# Antibody Fv replacements against a plant HMA domain-containing protein

Target, an HMA domain-containing protein from Mesangiospermae: MAKKKMVLEVAMRCKTCQTKALQIVAETRGVESVALEGEDSLKNQVVVIGTGVDVTGLTKSLRKKVGHTEIQSVSDVEEEDDD

Starting antibody Fv: VH: EVQLVQSGAEVKKPGSSVKVSCKASGGTLSDSTVSWVRQAPGQGLEWMGGINPSKLRLNYAQKFQGRVTITADESTSTAYMELSSLRSEDTAVYYCARQYEGPNKYDVSWGQGTLVTVSS VL: NFMLTQPHSVSESPGKTVTISCTRSSGKIGKKGLYWYQQRPGSAPTTVIYRASNRPSGVPDRFSGSIDSSSNSASLTISGLKTEDEADYYCQSRNGTFHIQVFGGGTKLTVL

Backbone model:
Amino acid sequence: MAKKKMVLEVAMRCKTCQTKALQIVAETRGVESVALEGEDSLKNQVVVIGTGVDVTGLTKSLRKKVGHTEIQSVSDVEEEDDD
Amino acid sequence: EVQLVQSGAEVKKPGSSVKVSCKASGGTLSDSTVSWVRQAPGQGLEWMGGINPSKLRLNYAQKFQGRVTITADESTSTAYMELSSLRSEDTAVYYCARQYEGPNKYDVSWGQGTLVTVSS
Amino acid sequence: NFMLTQPHSVSESPGKTVTISCTRSSGKIGKKGLYWYQQRPGSAPTTVIYRASNRPSGVPDRFSGSIDSSSNSASLTISGLKTEDEADYYCQSRNGTFHIQVFGGGTKLTVL
């Protein structure tokens, strides 16, 4: 299966919410990497890389446990380099 | 000089969980990736996952997905690795390794290891 | 993901030079995530090379590392071999996009 990069926008207003989001995503089947990115100090983008990830289920889980969640993009990840 | 001190050896039954700690002294976890690496008896090193608390990044090896939880507490400079649903094949020495990746400095140190024995 | 292949064992006499290879199976091998570790029997690993060619404080300058892009491999070279160099040696490479880390299978160095 090809690896996918998924970017979710998640309403996260505190450090506890960010930590919770990271763990929820990291524990989701097929996820290999999660990082928070964004334009301000509370970073609202969750960047997810994995294979066979149920993005709809993940989105629902984040909405229930963390905050409002929208899928921003889903794309293929093509090359793996050791930078 | 940053030293990593891990929690003590554990004996566990199959099906249970273990949580190993890794405390940095003489430094912090800032701008560091803390990786967890295990070594079964007579075997090589196997990467399990890593966390970078300051960059809000978390990675798990696919083999351990669903069973491993890696966390960090920056206020105590301590990282944790929890492995659940233990089996006899999980008997190994578990290491933490701190990889500091600053703009002009790269530094890597290893903990002393924690023996986890899983037996009936 | 990718694999790192090392020879299972190498041996050489004291005073001589040995080179341990580490070949990456797919994707380009690079310097930034490339490490070499030494592990003596009964001990935790220690880092002898970081970022492909740099030595941590306390590591003798007879340890060196390099990358060969044409063979997609890294090398650890130990000159002036000493009996205390007898150990297992592991390379490690990281996937830059996914931040996944891979260890080579390890190489047992015997100094005869």

The site spanned a helix (L22 to E27), strands (E32 to L36, and I49) and an acidic tail (E78 to D83). Initially, heavy L56, L58 and Y60 paired backbone to backbone with the first of those strands, while light F98 rested against target K3, I49 and V77.

Antibody residues are marked heavy or light and numbered sequentially along each chain; unmarked residues belong to the target. All structures and binding outcomes here were computed, not measured. Each round modified the template, the best design up to that point.

## Round 1: heavy L58Y, light I100N

With these replacements, binding was predicted to weaken. Heavy Y58 kept the backbone bond to V34, but its packing moved from A26 to L22 and V34, perhaps because a ring fitted poorly between helix and strand. Light 100 only grazed E32 either way.

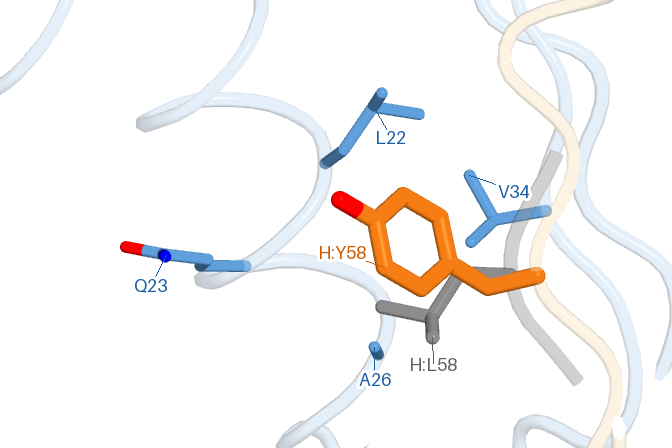
Heavy L58Y near L22, Q23, A26 and V34, with the old side chain gray, the new one orange and target residues blue. Here and below, any dashes link polar atoms that lie close in one sampled model; the discussion ignores those that don't recur across predictions.

## Round 2: heavy L58K, light L34S

Relative to the template, modelled binding deteriorated sharply. No reliable pose emerged, so the new contacts were unknown. Light L34 had made no consistent contact, whereas heavy L58 had lain against A26, where a charge would probably be costly. The light replacement might also have disturbed its own loop.

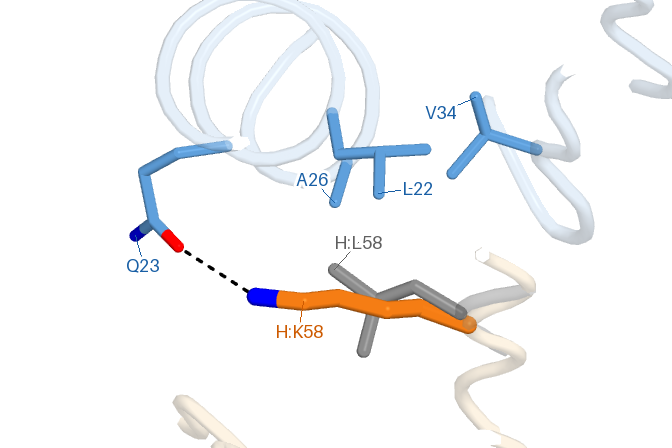
Heavy L58K with target L22, Q23, A26 and V34.

## Round 3: light G33S, light N95D

Predicted binding was on par with the template's. Light S33 hydrogen-bonded to D82 through backbone and side chain, where glycine had hardly reached it. Light 95 went from brushing E80 to placing a negative charge near E79. The effects may have cancelled, and neither replacement was kept.

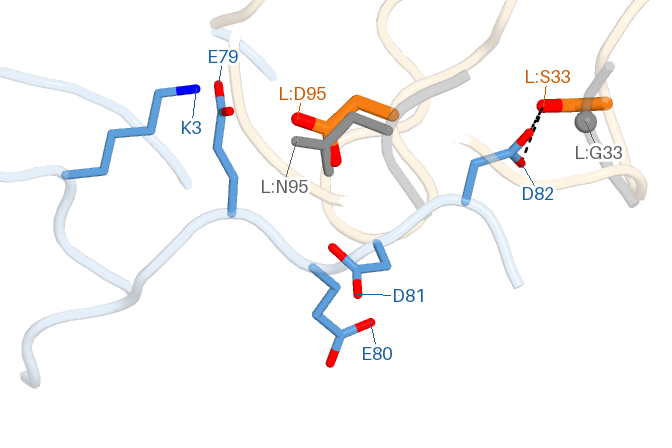
Light N95D and G33S with target K3 and E79 to D82.

## Round 4: heavy L58V, light G30K

The computed call on this pair was unfavorable. Heavy V58 kept its backbone bond and A26 contact while adding packing against L22 and V34. Light 30, previously just skimming D82, formed a salt bridge with D81. These contacts did not explain the decline.

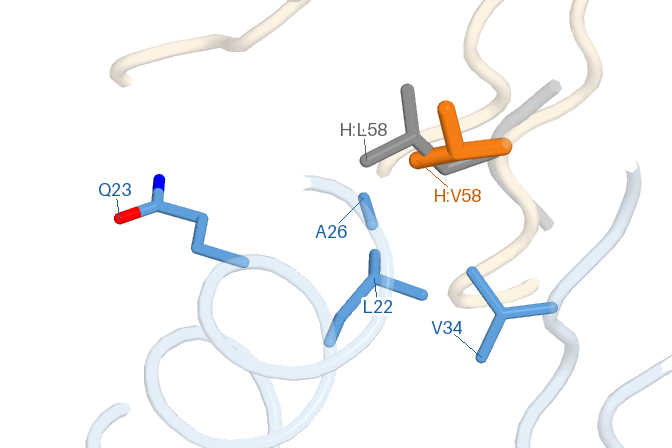
Heavy L58V with target L22, Q23, A26 and V34.

## Round 5: light K32Y, light I100K

The prediction was reduced binding. Light Y32 lost the lysine's contact with D83, removing a positive charge beside the acidic tail. Light K100 turned a marginal E32 contact into a salt bridge but sat near K3, which lost its hydrogen bond to light N1. Either replacement could have worsened the charge match.

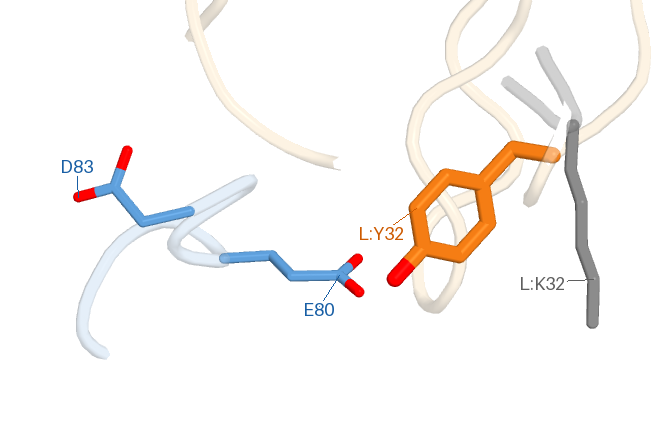
Light K32Y with target E80 and D83.

## Round 6: heavy L56M, light T97R

Swapped into the template, these residues left predicted binding about the same. Heavy M56 kept leucine's contacts with L22 and L36 and also reached Q18. Light R97 traded a faint I49 contact for a salt bridge with E80, possibly offset by repulsion from K5.

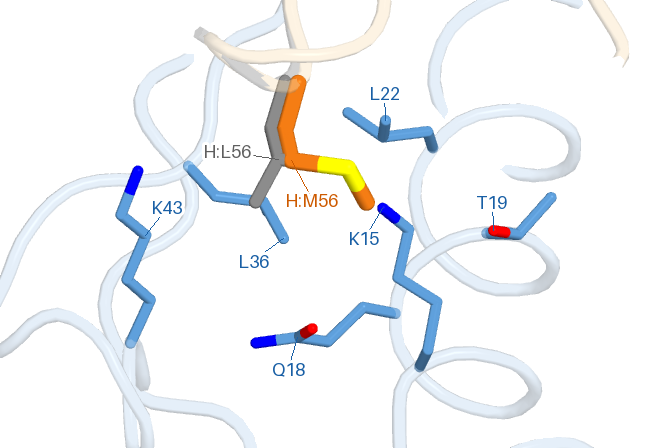
Heavy L56M with target Q18, L22 and L36.

## Round 7: heavy R57G, light S93G

With both glycines in place, binding was expected to weaken greatly. Heavy 57 went from packing against A35 to merely brushing it, and light 93 lost its hydrogen bond to D82. Glycine also frees the backbone, so both loops may have become harder to hold in shape.

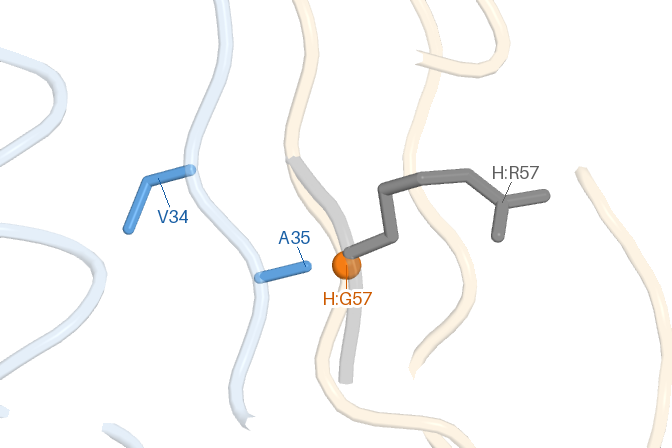
Heavy R57G with target V34 and A35.

## Round 8: heavy N59K, light N95Y

Against the template, computed binding deteriorated. Heavy K59 gained a salt bridge with E32 but gave up asparagine's hydrogen bond to S33. Light 95 moved from the edge of E80 onto D82, while light N1 lost its K3 bond and light F98 its V77 contact. Those losses may have outweighed the new charge pair.

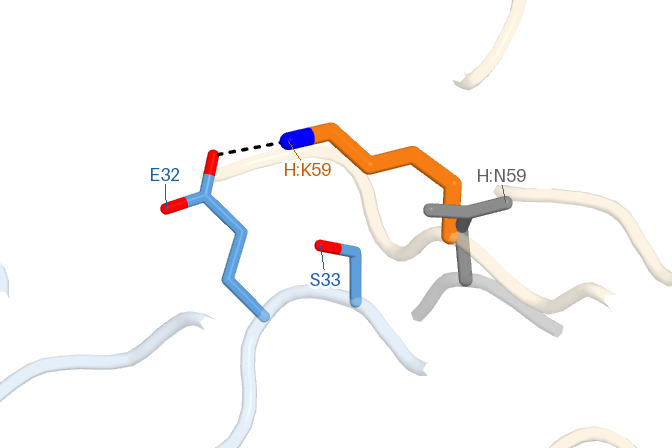
Heavy N59K with target E32 and S33.

## Round 9: light G96S, light T97V

Predicted binding was far better than the template's. Light S96 hydrogen-bonded to D82, which glycine had only skimmed. Light V97 packed against E80, whereas threonine had made just a glancing contact with I49. Replacing glycine may have steadied the loop, and valine offered a less polar surface of similar size, but their contributions were not separated. This design became the template.

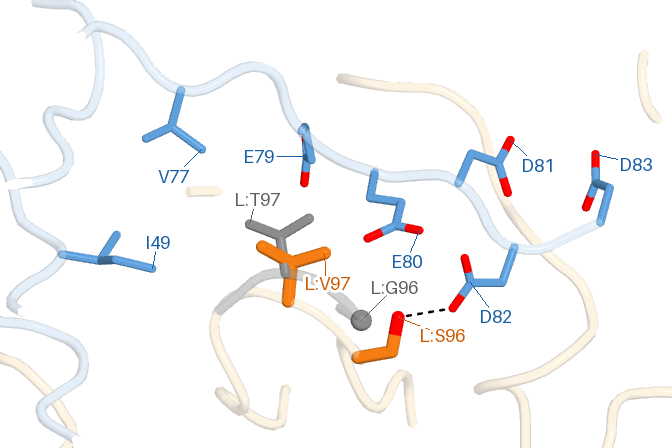
Light T97V and G96S with target I49, V77, E80 and D82.

## Round 10: heavy L56V, light S96I

The modelled effect on binding was neutral. Heavy V56 retained the backbone bond and packing with L36 and added L22. Light I96 lost the hydrogen bond to D82, suggesting that this bond was dispensable or that new packing compensated.

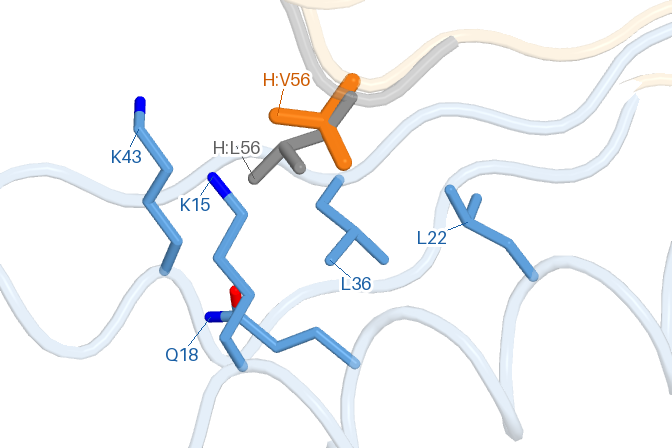
Heavy L56V with target L22, L36 and K43.

## Round 11: light I29R, light G30K

The prediction was essentially no change in binding. Both original residues had lain at the fringe of the tail. Light R29 found no lasting partner and light K30 scarcely met D81, so positive charge merely near the tail appeared insufficient.

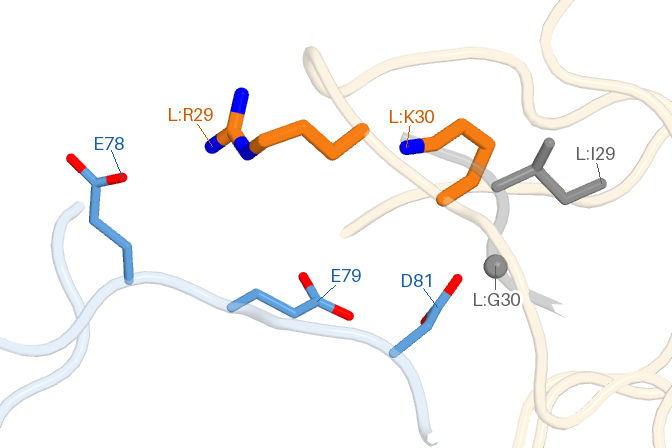
Light G30K and I29R with target E78, E79 and D81, the old binder superimposed on the new pose.

## Round 12: light N95R, light S96R

Placed in the template, these arginines impaired predicted binding. Light 95, formerly grazing E79 and E80, formed a salt bridge with D82. However, light 96 lost its hydrogen bond to D82, and light R24 its salt bridge with E79. Adjacent long, positive side chains may have unsettled the tail.

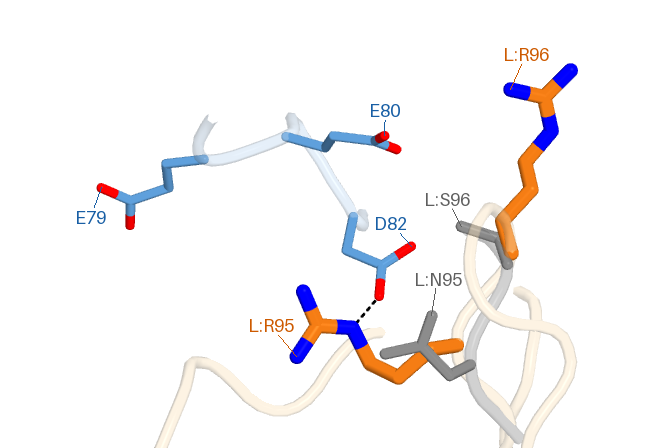
Light N95R and S96R with target E79, E80 and D82.

## Round 13: heavy K55W, light K28E

With this pair applied, binding was expected to stay much the same. Heavy W55 spread over T19, L22 and Q23, where lysine had only brushed L36. Light E28 exchanged a salt bridge with D83 for like charges near E80 and D83. A gain at the helix may have balanced a loss at the tail.

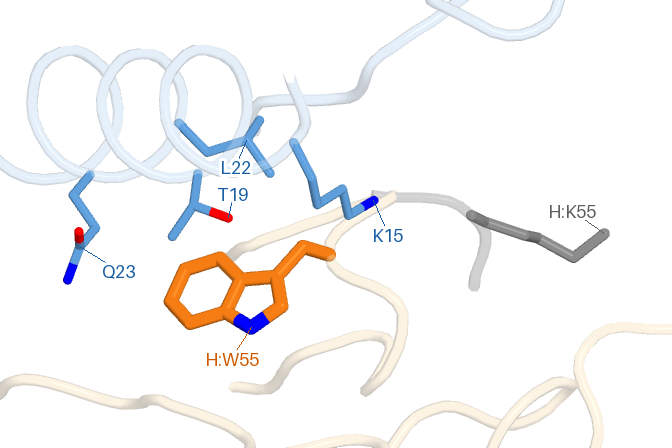
Heavy K55W with target K15, T19, L22 and Q23, the old binder superimposed on the new pose.

## Round 14: light G33S, light F98S

Relative to the template, predicted binding improved. Light S98 gave up the ring's contacts with K3, V77 and E79, kept I49 and hydrogen-bonded to E32. Light V97 now settled against I49 and V77, perhaps using the vacated room. Light 33, previously without a steady partner, bonded to D82 as in round 3. Neither serine was tested alone, and both joined the template.

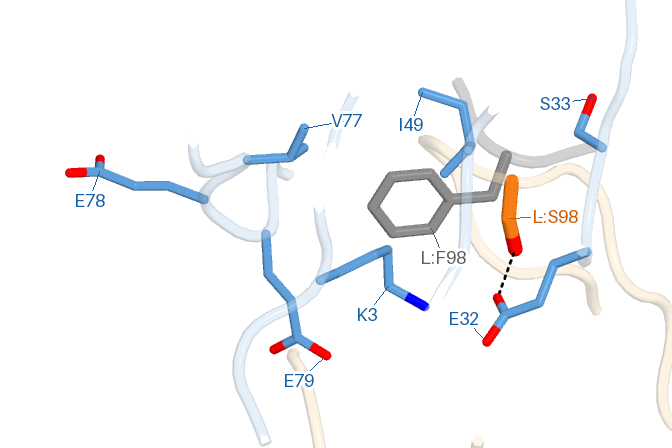
Light F98S with target K3, E32, I49, V77 and E79.

## Round 15: light K31R, light K32R

Computed binding roughly matched the template's. Light R31 stayed against D83 and shifted its backbone bond there from D82. Light R32 kept D82 but lost D83. Preserving the positive charges probably made the exchange tolerable.

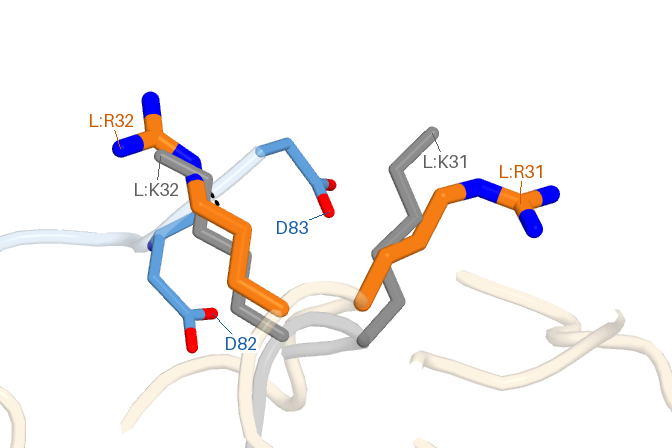
Light K32R and K31R with target D82 and D83.

## Round 16: heavy S54G, light N95Y

The predicted call was neutral. Heavy 54 had no consistent target contact in either form. Light Y95 turned a slight touch on E79 into packing, while light V97 lost V77. Tolerance of this tyrosine hinted that heavy N59K had caused the decline in round 8, although the templates differed.

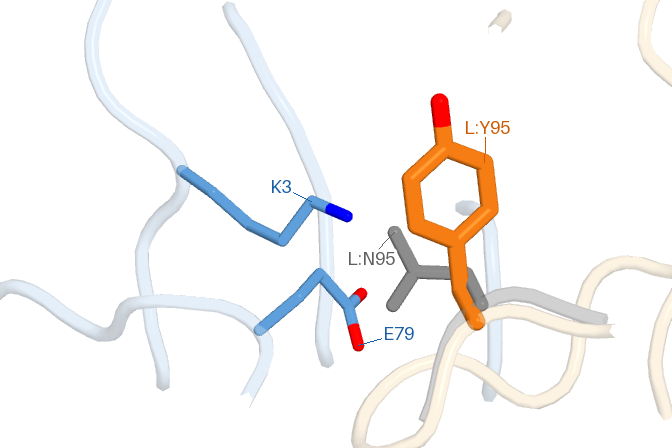
Light N95Y with target K3 and E79.

## Round 17: light G27F, light S98R

The prediction was greatly reduced binding. Light F27 made new contacts with E79 and E80. Light R98 replaced serine's hydrogen bond with salt bridges to E32 and E79, but pressed against the positive K3. Meanwhile, D82 lost its packing with light K32 and its backbone bond from light S33. Repulsion and a displaced tail may both have contributed.

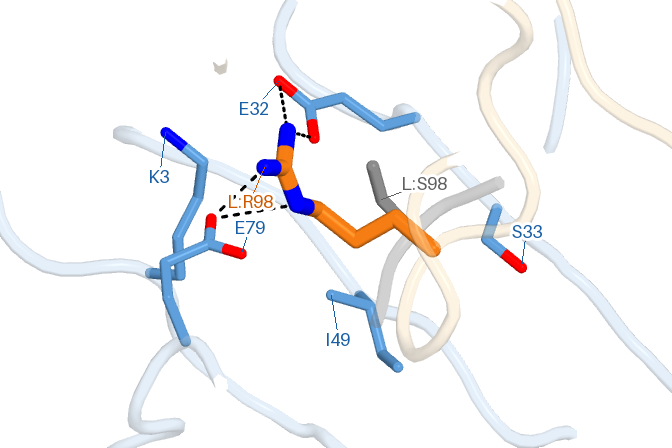
Light S98R with target K3, E32, I49 and E79.

## The resulting design

The best design came from round 14 and carried light G33S, G96S, T97V and F98S. It was predicted to bind far better than the starting Fv, with a confidently modelled interface.

Final sequence: VH: EVQLVQSGAEVKKPGSSVKVSCKASGGTLSDSTVSWVRQAPGQGLEWMGGINPSKLRLNYAQKFQGRVTITADESTSTAYMELSSLRSEDTAVYYCARQYEGPNKYDVSWGQGTLVTVSS VL: NFMLTQPHSVSESPGKTVTISCTRSSGKIGKKSLYWYQQRPGSAPTTVIYRASNRPSGVPDRFSGSIDSSSNSASLTISGLKTEDEADYYCQSRNSVSHIQVFGGGTKLTVL

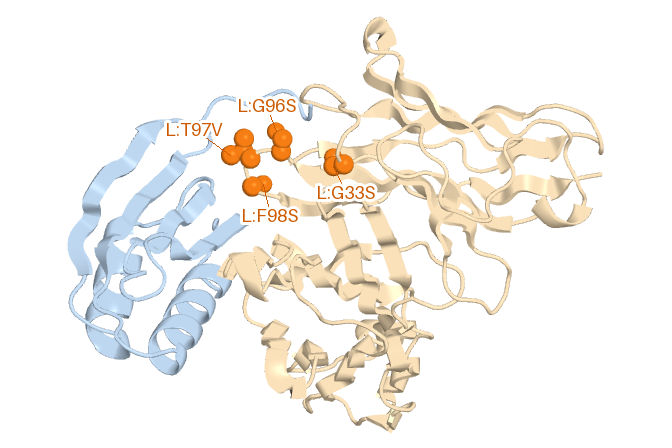
The whole final complex, with the target pale blue, the binder pale orange and side chains that differ from the start as orange spheres.

## What the predictions favored

Along the strand and helix, the predictions favored the original heavy chain. Heavy L56 and L58 paired with the backbones of L36 and V34, heavy R57 covered A35, and heavy N59 hydrogen-bonded to S33. Framework residues heavy Y60, Q65 and I70 held the helix and following loop. Heavy 56 accepted hydrophobic methionine or valine, whereas every design that replaced leucine at heavy 58 fared worse, though always alongside a second replacement.

At the acidic tail, the favored design placed lysines at light 28, 31 and 32, with arginine tolerated at the latter two, and small hydrogen-bonding serines at light 33 and 96 beside D82. Next to these, it used a compact hydrophobic residue at light 97 against I49 and V77, and a small polar one at light 98 facing E32.

The predictions argued against glycines at heavy 57 and light 93 together, paired arginines at light 95 and 96, and designs with positive side chains near K3 at light 98 or 100. Extra salt bridges were a poor guide despite the acidic tail: both predicted gains came from small, uncharged replacements.